# A nanobody against 2-oxoglutarate carboxylase

Our target comes from the large subunit of a Bacteroidota 2-oxoglutarate carboxylase. The site is a surface of strands and loops that mixes hydrophobic and acidic side chains.

The target sequence: MAKKNKDLVDFAVTARKYRTKLTTKYNQRKPWIDPNPYEIQSIIPGTIIEVFVKEGEVVQEGDPLLILEAMKMMNHIQMPFTAKIKKINVNVGDKIPKDMSMIELEAADEDDDEENQ

The starting nanobody: EVQLVESGGGVVQPGGSLRLSCAASGSISNIRASAWYRQAPGKQRELVALILSAGYIISADSVKGRFTISRVNAKDTVYLQMNSLRPEDTALYYCYMHSSDYGDISKYWGQGTLVTVSS

Backbone model:
């Protein structure tokens, strides 16, 4: 499923799956663009302390994904919505820059795996 | 199969204290993280506190200074001391453990223990 930077909010992003075109009081100018919701990016540089998931796993919204140490704080990153882990680009111990894609997600199929949660 | 069993939940008045306990029904090797999560009705599950095998602790801002996570030497038991409880702490509290063996990640979730803070 290709979810590239399509125009308008037809992006199935964090905001909503359905289109809420009703609040178009401004013309789809480039507002603050949400990142691709299927891509978990670092917001600040830091060190990967722990990774809780593996590739191919279906992970439920709210479950732990990873811990990033930044600015002397441990940042717990949770799964933003139920989806399958497509690719993990980081390992425990990695020092990573800002705006790096740490985990790539893909849509989960109901028959893909037995979800036991 | 190894199960996590929580205990210590209950009904308490605002300002009160509770101590949650979580124990595994069997051995879990190479536990790297233990945690407590909570979920109130209609809300997303959220981290309350997490402790890494190296001893680092992460707590939600809403509970800092009030809740303390700890574990025993065997790492098969984790506790959550909850002080100065507030009505907004009412939730089902879940124990979580994360282990890694030979690069294989295993996750264990408990069934939850209910904490109700009300007058």
């Amino acid at each position: 499923m290709a979810k590239k930077n399509k125009d308008l909010v037809d992006f199935a992003v964090t905001a909503r799956k359905y289109r809420t075109k009703l609040t178009t009081k401004y013309n789809q100018r480039k507002p603050w663009i949400d990142p691709n919701p299927y891509e978990i990016q670092s917001i600040i540089p830091g060190t990967i302390i722990e990774v809780f998931v593996k590739e191919g796993e279906v992970v439920q919204e709210g479950d732990p994904l990873l811990i990033l140490e930044a600015m002397k704080m441990m940042n717990h990153i949770q799964m933003p919505f139920t989806a399958k882990i497509k690719k993990i680009n980081v390992n425990v111990g990695d020092k990573i820059p800002k705006d790096m894609s740490m985990i790539e997600l893909e849509a989960a199929d109901e028959d893909d795996d037995e979800e036991n949660q | 199969e190894v199960q996590l069993v929580e205990s210590g939940g209950g009904v308490v008045q605002p300002g009160g204290s509770l101590r949650l306990s979580c124990a595994a029904s069997g051995s879990i090797s190479n536990i790297r993280a233990s945690a407590w999560y909570r979920q109130a009705p209609g809300k997303q599950r959220e981290l309350v506190a997490l402790i890494l095998s190296a001893g680092y602790i992460i707590s939600a801002d809403s509970v800092k200074g009030r809740f303390t996570i700890s574990r025993v030497n065997a790492k098969d038991t984790v506790y959550l001391q909850m002080n100065s409880l507030r009505p907004e702490d009412t939730a089902l509290y879940y124990c979580y453990m994360h282990s890694s063996d030979y690069g294989d990640i295993s996750k264990y979730w408990g069934q939850g223990t209910l904490v109700t803070v009300s007058s």

Every structure and binding verdict here comes from computation rather than experiment. Residues are numbered sequentially along each chain, not by an antibody scheme.

The nanobody uses its framework and all three binding loops, the CDRs. Its Arg32 and His98 meet target Glu50, its Tyr96 lies against target Phe52 and Pro64, and its CDR2 covers target Ile67, Met74 and His76. Each mutant is made from the best design so far, the current lead, and compared with it.

## Around target Glu50 and Ile67

What is the expected effect of mutating the binder's leucine 50 to threonine and histidine 98 to arginine? Much weaker predicted binding. Leu50 normally rests on target Phe52 and Ile67, while His98 hydrogen-bonds to target Glu50 and touches Phe52. The mutant cannot be placed reliably, so we cannot say which contacts fail.

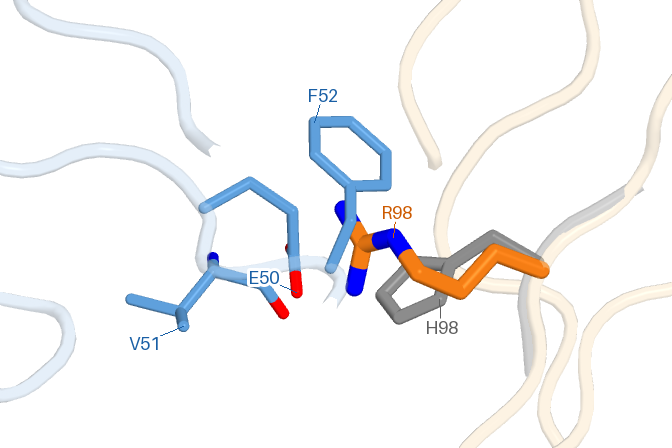
Histidine 98 to arginine, overlaid on the earlier pose, with the old side chain gray, the new one orange, and target Glu50, Val51 and Phe52 blue. Dashes in these pictures mark polar contacts in a single prediction; only those that persist from model to model count as bonds in the text.

Would the nanobody bind better or worse with arginine 32 to serine and aspartate 104 to tyrosine? Far worse, the prediction says, with no dependable pose. Serine cannot replace Arg32's salt bridge to target Glu50, whereas Asp104 only grazes target Lys54. The bridge is the likelier loss, though neither mutation is isolated.

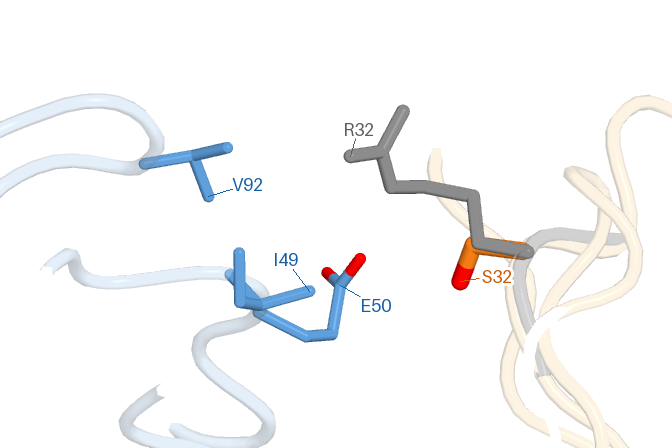
Arginine 32 to serine, overlaid on the earlier pose, beside target Ile49, Glu50 and Val92.

Does changing leucine 52 to asparagine and histidine 98 to asparagine affect binding? It seems to: predicted binding weakens. The mutant's placement is uncertain, but small polar amides may be poor substitutes for a leucine against target Ile67 and a ring against target Glu50 and Phe52.

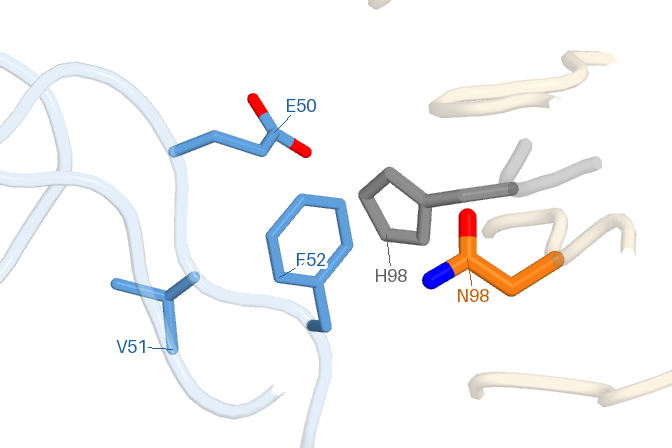
Histidine 98 to asparagine, beside target Glu50, Val51 and Phe52.

Would serine 100 to arginine tighten or loosen the grip? Tighten it, by prediction. The serine has no lasting contact. Arginine, long and positive, reaches target Glu50 for a salt bridge and donates a hydrogen bond to the backbone of target Val51, which plausibly explains the gain. This mutant becomes the current lead.

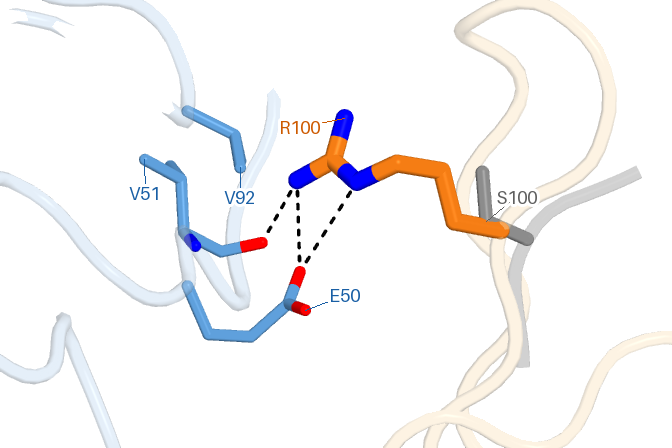
Serine 100 to arginine, beside target Glu50, Val51 and Val92.

Is the target held more firmly after arginine 32 to tyrosine and leucine 52 to isoleucine? No, less firmly, as modelled. Tyr32 still leans on target Glu50 but cannot pair with its charge. Ile52 only brushes target Ile49 and Ile67, where leucine sat against Ile67. Either loss could matter.

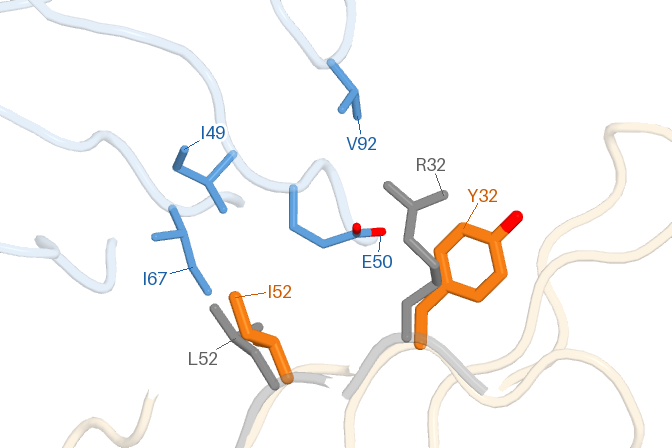
Arginine 32 to tyrosine and leucine 52 to isoleucine, with target Ile49, Glu50, Ile67 and Val92.

What should we expect from leucine 50 to asparagine alone? It is expected to diminish binding. In this background both side chains only skim target Phe52, Ile67 and His76, so the contacts do not explain it. Perhaps an amide sheds water here without gaining hydrogen bonds in return.

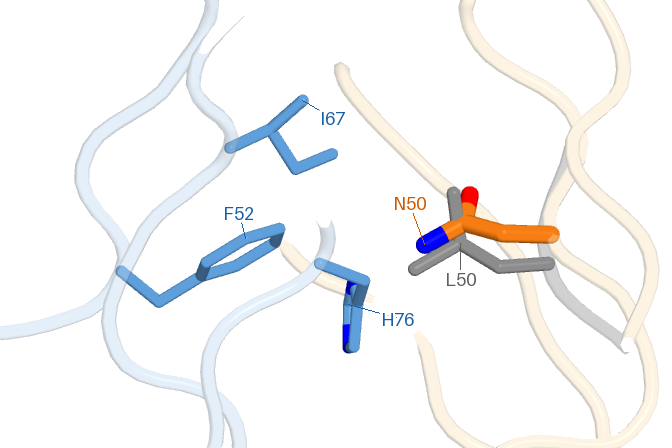
Leucine 50 to asparagine, beside target Phe52, Ile67 and His76.

## CDR2 and the surface around target Met74

Is binding better or worse with tyrosine 56 to arginine and serine 106 to tyrosine? Better, in the prediction. Arg56 keeps tyrosine's contact with target Met74 and adds a salt bridge to target Glu69. Position 106 makes no steady contact either way, so the bridge is the likelier cause, though unproven. Binder Leu52 shifts from target Ile67 to Met74, and binder Arg32 and Ala33 lose some packing. Both mutations enter the current lead.

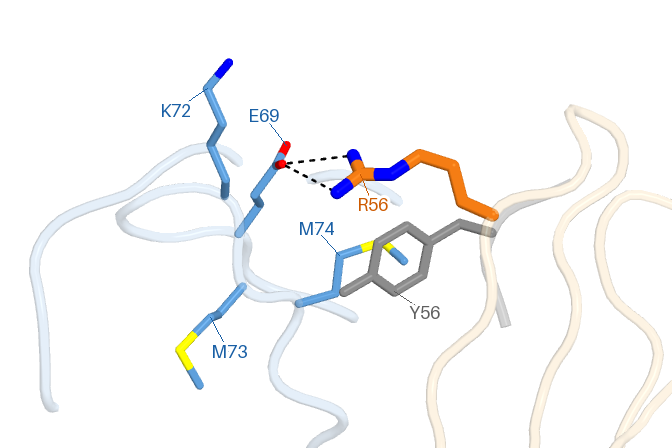
Tyrosine 56 to arginine, beside target Glu69, Lys72, Met73 and Met74.

Does it matter if we change arginine 56 to asparagine and isoleucine 58 to tyrosine? It seems to: modelled binding weakens sharply. Asn56 still touches target Met74 but loses the Glu69 bridge. Ile58 nestles among target Ile67, Met74 and His76, whereas the bulkier tyrosine keeps only His76.

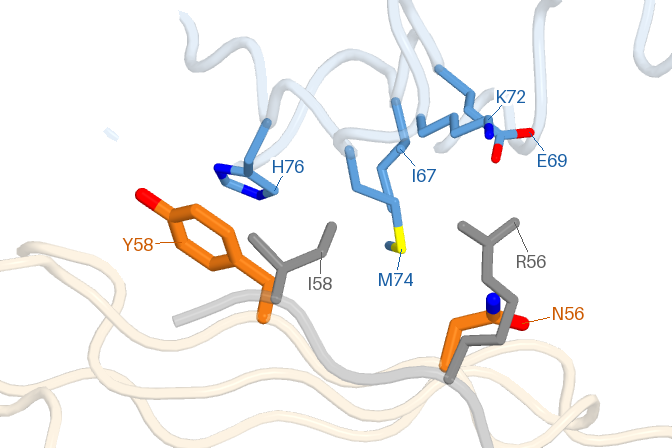
Isoleucine 58 to tyrosine and arginine 56 to asparagine, with target Ile67, Glu69, Lys72, Met74 and His76.

Would arginine 56 to asparagine with isoleucine 58 to threonine tighten or loosen the hold? Loosen it greatly, as computed. The bridge goes again, the smaller Thr58 hardly reaches target Met74, and binder Tyr37 loses its packing against target His76. Since both position 58 mutants also carry Asn56, we cannot separate the costs.

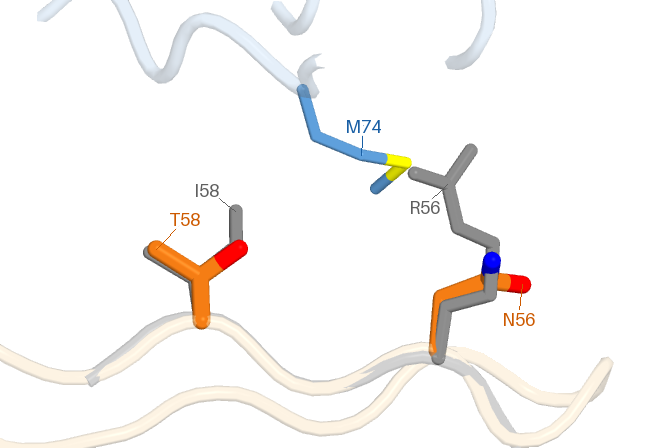
Isoleucine 58 to threonine and arginine 56 to asparagine near target Met74, with the old binder overlaid on the new pose.

Do arginine 56 to lysine and tyrosine 96 to aspartate leave the target more firmly bound? No, far less firmly, by prediction. Lysine preserves the contacts with target Glu69 and Met74, which turns suspicion to position 96. There a ring lying on target Phe52 and Pro64 gives way to a short acid that scarcely meets Pro64.

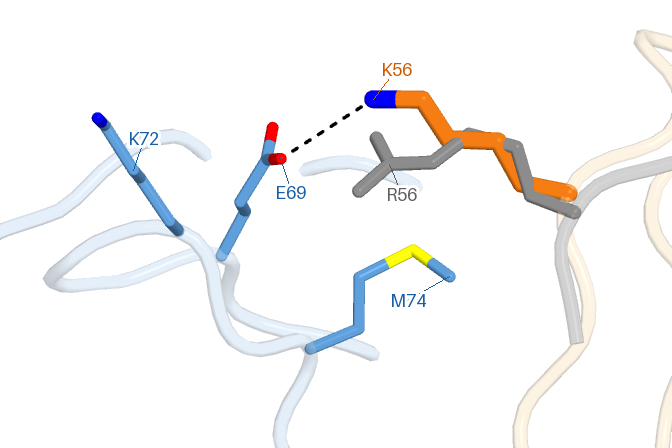
Arginine 56 to lysine, beside target Glu69, Lys72 and Met74.

What is the expected effect of serine 53 to aspartate and alanine 54 to aspartate? They are expected to enhance binding. Neither binder position holds a steady contact before or after, so the contacts leave this gain unexplained. Both aspartates join the current lead.

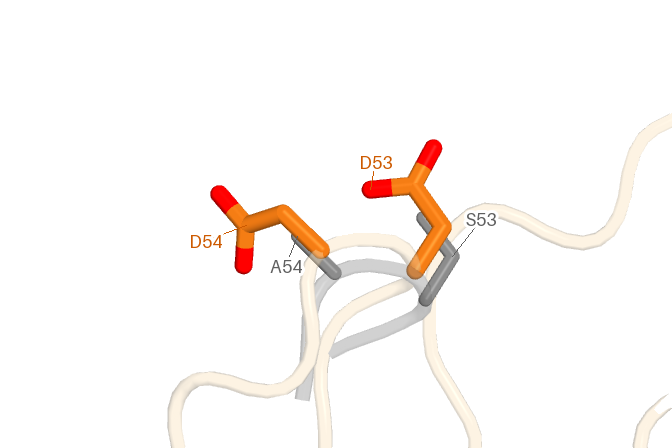
Serine 53 to aspartate and alanine 54 to aspartate, with no target residue near enough to draw.

## The face spanning target Phe52 and Ile67

Would binding be better or worse after leucine 52 to phenylalanine and tyrosine 96 to glycine in the nanobody? Much worse, apparently, in a prediction that yields no trustworthy pose. Glycine removes the ring covering target Phe52 and Pro64, while phenylalanine adds bulk where leucine meets target Met74. Either could upset the fit.

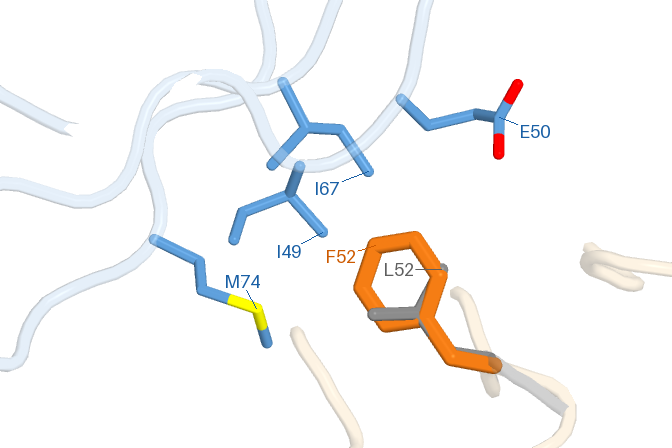
Leucine 52 to phenylalanine, overlaid on the earlier pose, beside target Ile49, Glu50, Ile67 and Met74.

Do arginine 56 to isoleucine and tyrosine 96 to histidine affect binding? They seem to: computed binding falls steeply. Ile56 retains target Met74 but loses arginine's contacts with Ile49 and Glu69. His96, a smaller and more polar ring, no longer holds target Phe52 or Pro64.

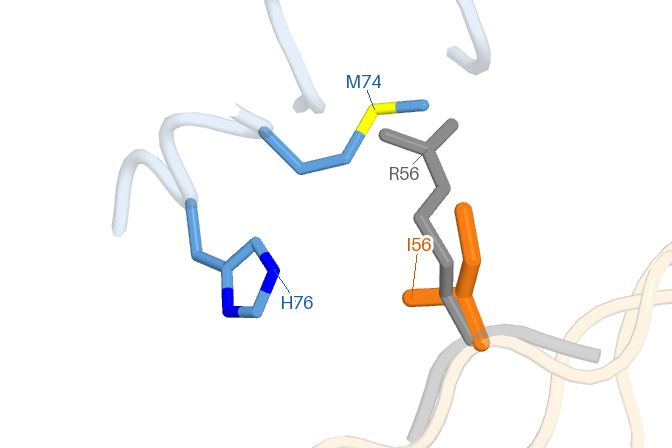
Arginine 56 to isoleucine near target Met74 and His76, with the old binder overlaid on the new pose.

Would leucine 50 to valine and lysine 107 to arginine tighten or loosen the grip? Loosen it, as modelled. The shorter Val50 loses target Ile67. Arg107 keeps lysine's salt bridge to target Glu57 and adds one to Asp63, but gives up packing on target Val53 and a hydrogen bond to the Phe52 backbone. Binder Ile105 also leaves Phe52. An extra bridge apparently cannot cover these losses.

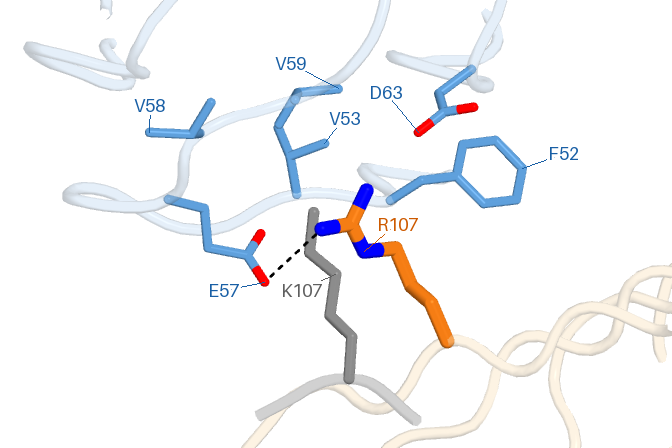
Lysine 107 to arginine, beside target Phe52, Val53, Glu57, Val58, Val59 and Asp63.

Does lysine 107 to isoleucine hold the target more firmly? No, much less firmly, the prediction says. Lysine's salt bridge, hydrogen bond and packing all disappear, leaving a branched hydrophobic side chain that just grazes target Phe52. Either the lost contacts or an awkward fit could be responsible.

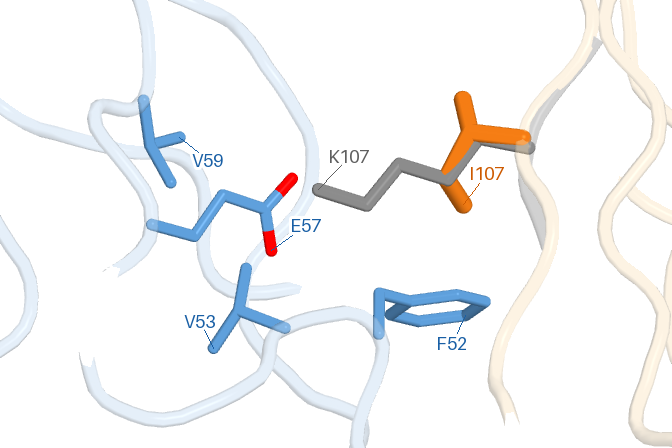
Lysine 107 to isoleucine, beside target Phe52, Val53, Glu57 and Val59.

What do we expect from the binder's leucine 52 to tryptophan and isoleucine 57 to tyrosine? Greatly diminished predicted binding. Trp52 extends beyond target Met74 to Ile49 and Ile67, but binder Ile58 loses Ile67, and Tyr57 drops isoleucine's faint touch on Met74. The large indole may gain its contacts at a neighbor's expense.

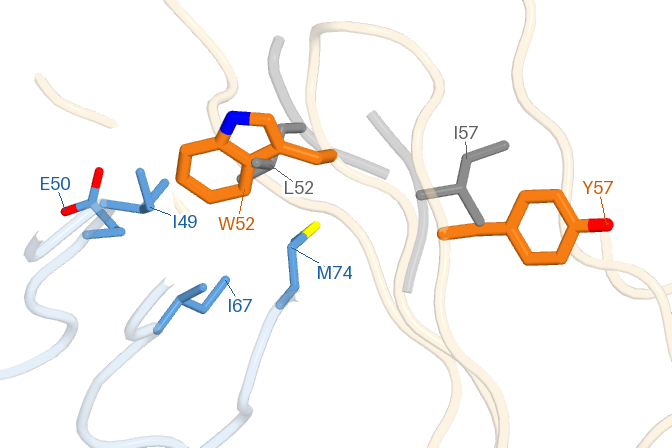
Leucine 52 to tryptophan and isoleucine 57 to tyrosine, with target Ile49, Glu50, Ile67 and Met74.

Would the nanobody fare better or worse with tyrosine 96 to asparagine and isoleucine 105 to glutamate? Far worse, by prediction. Asn96 loses target Phe52 and Pro64. Position 105 trades packing on target Phe52 and Val53 for a negative charge near target Glu50, probably adding repulsion.

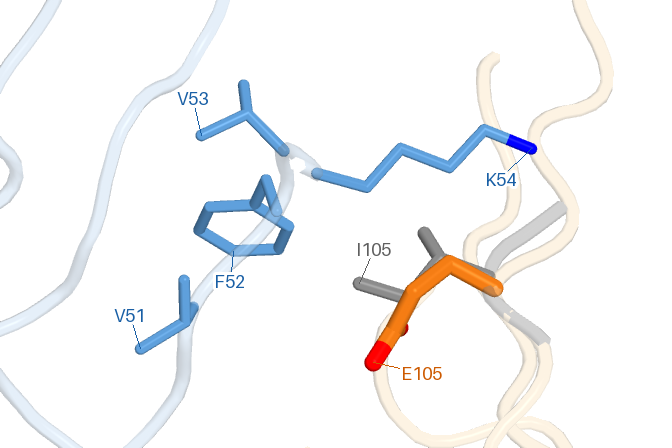
Isoleucine 105 to glutamate, beside target Val51, Phe52, Val53 and Lys54.

Does lysine 107 to glycine affect binding? It doesn't appear to: predicted binding is about the same, and the current lead stays. Yet the contacts with target Phe52, Val53 and Glu57 all vanish. Their loss alone therefore cannot explain the isoleucine result. Perhaps this position tolerates a flexible residue but not one branched close to the backbone.

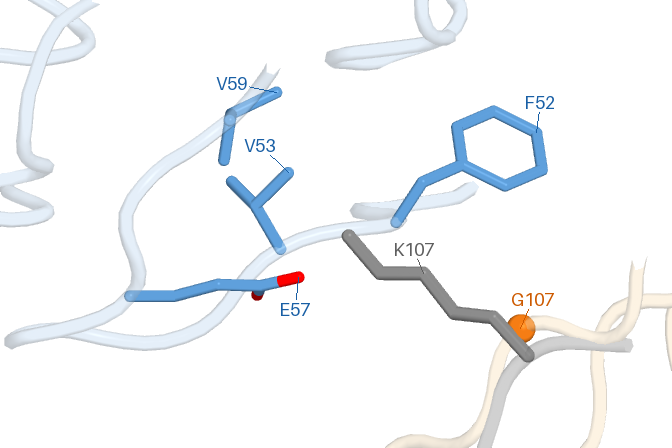
Lysine 107 to glycine, beside target Phe52, Val53, Glu57 and Val59.

Would tyrosine 96 to leucine and arginine 100 to glutamine tighten or loosen the hold? Loosen it greatly, as computed, leaving no reliable pose. Neutral glutamine cannot form the salt bridge to target Glu50, and leucine may lack the flat face that suits target Phe52 and Pro64.

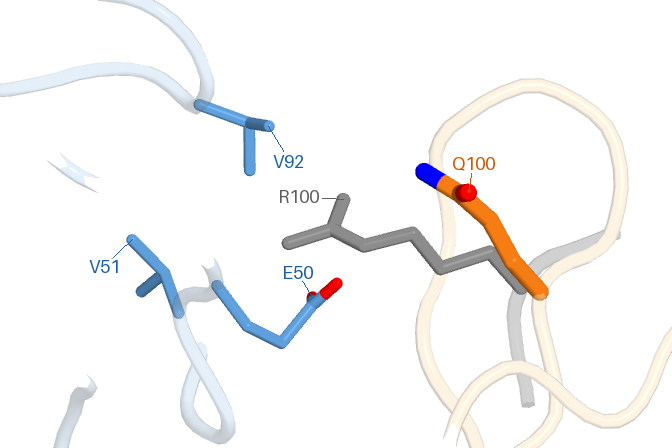
Arginine 100 to glutamine, overlaid on the earlier pose, beside target Glu50, Val51 and Val92.

## The whole interface

The best design carries Asp53, Asp54, Arg56, Arg100 and Tyr106. It is predicted to bind far better than the starting nanobody, through a confidently modelled interface.

Its sequence: EVQLVESGGGVVQPGGSLRLSCAASGSISNIRASAWYRQAPGKQRELVALILDDGRIISADSVKGRFTISRVNAKDTVYLQMNSLRPEDTALYYCYMHSRDYGDIYKYWGQGTLVTVSS

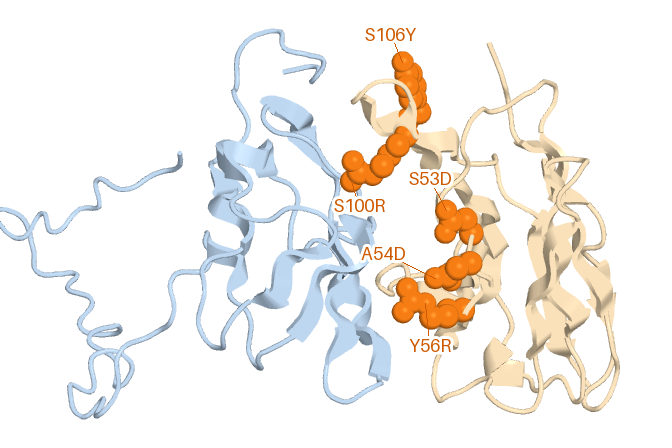
The final complex, with the target pale blue, the binder pale orange and the mutated side chains as orange spheres.

So what does this target want? The predictions favor long, positive binder side chains facing its acids: Arg32 and Arg100 at target Glu50, and Arg56 at target Glu69. Only Arg100 is tested alone.

They also favor keeping the hydrophobic surface covered, with binder Tyr96, His98 and Ile105 around target Phe52, and medium-sized aliphatic residues at binder positions 50, 52 and 58 over target Ile67 and Met74. Every mutant lacking Tyr96 fares far worse, though each carries a second mutation. Framework Tyr37, Gln44, Arg45, Leu47 and Trp109 add contacts whose importance is untested.

On the binder, the predictions argue against polar residues at 50, bulky rings at 52 and 58, an acid at 105, and isoleucine at 107, where lysine or glycine serves. Negative charge is not ruled out everywhere: the aspartate pair at 53 and 54, clear of the target, is favored.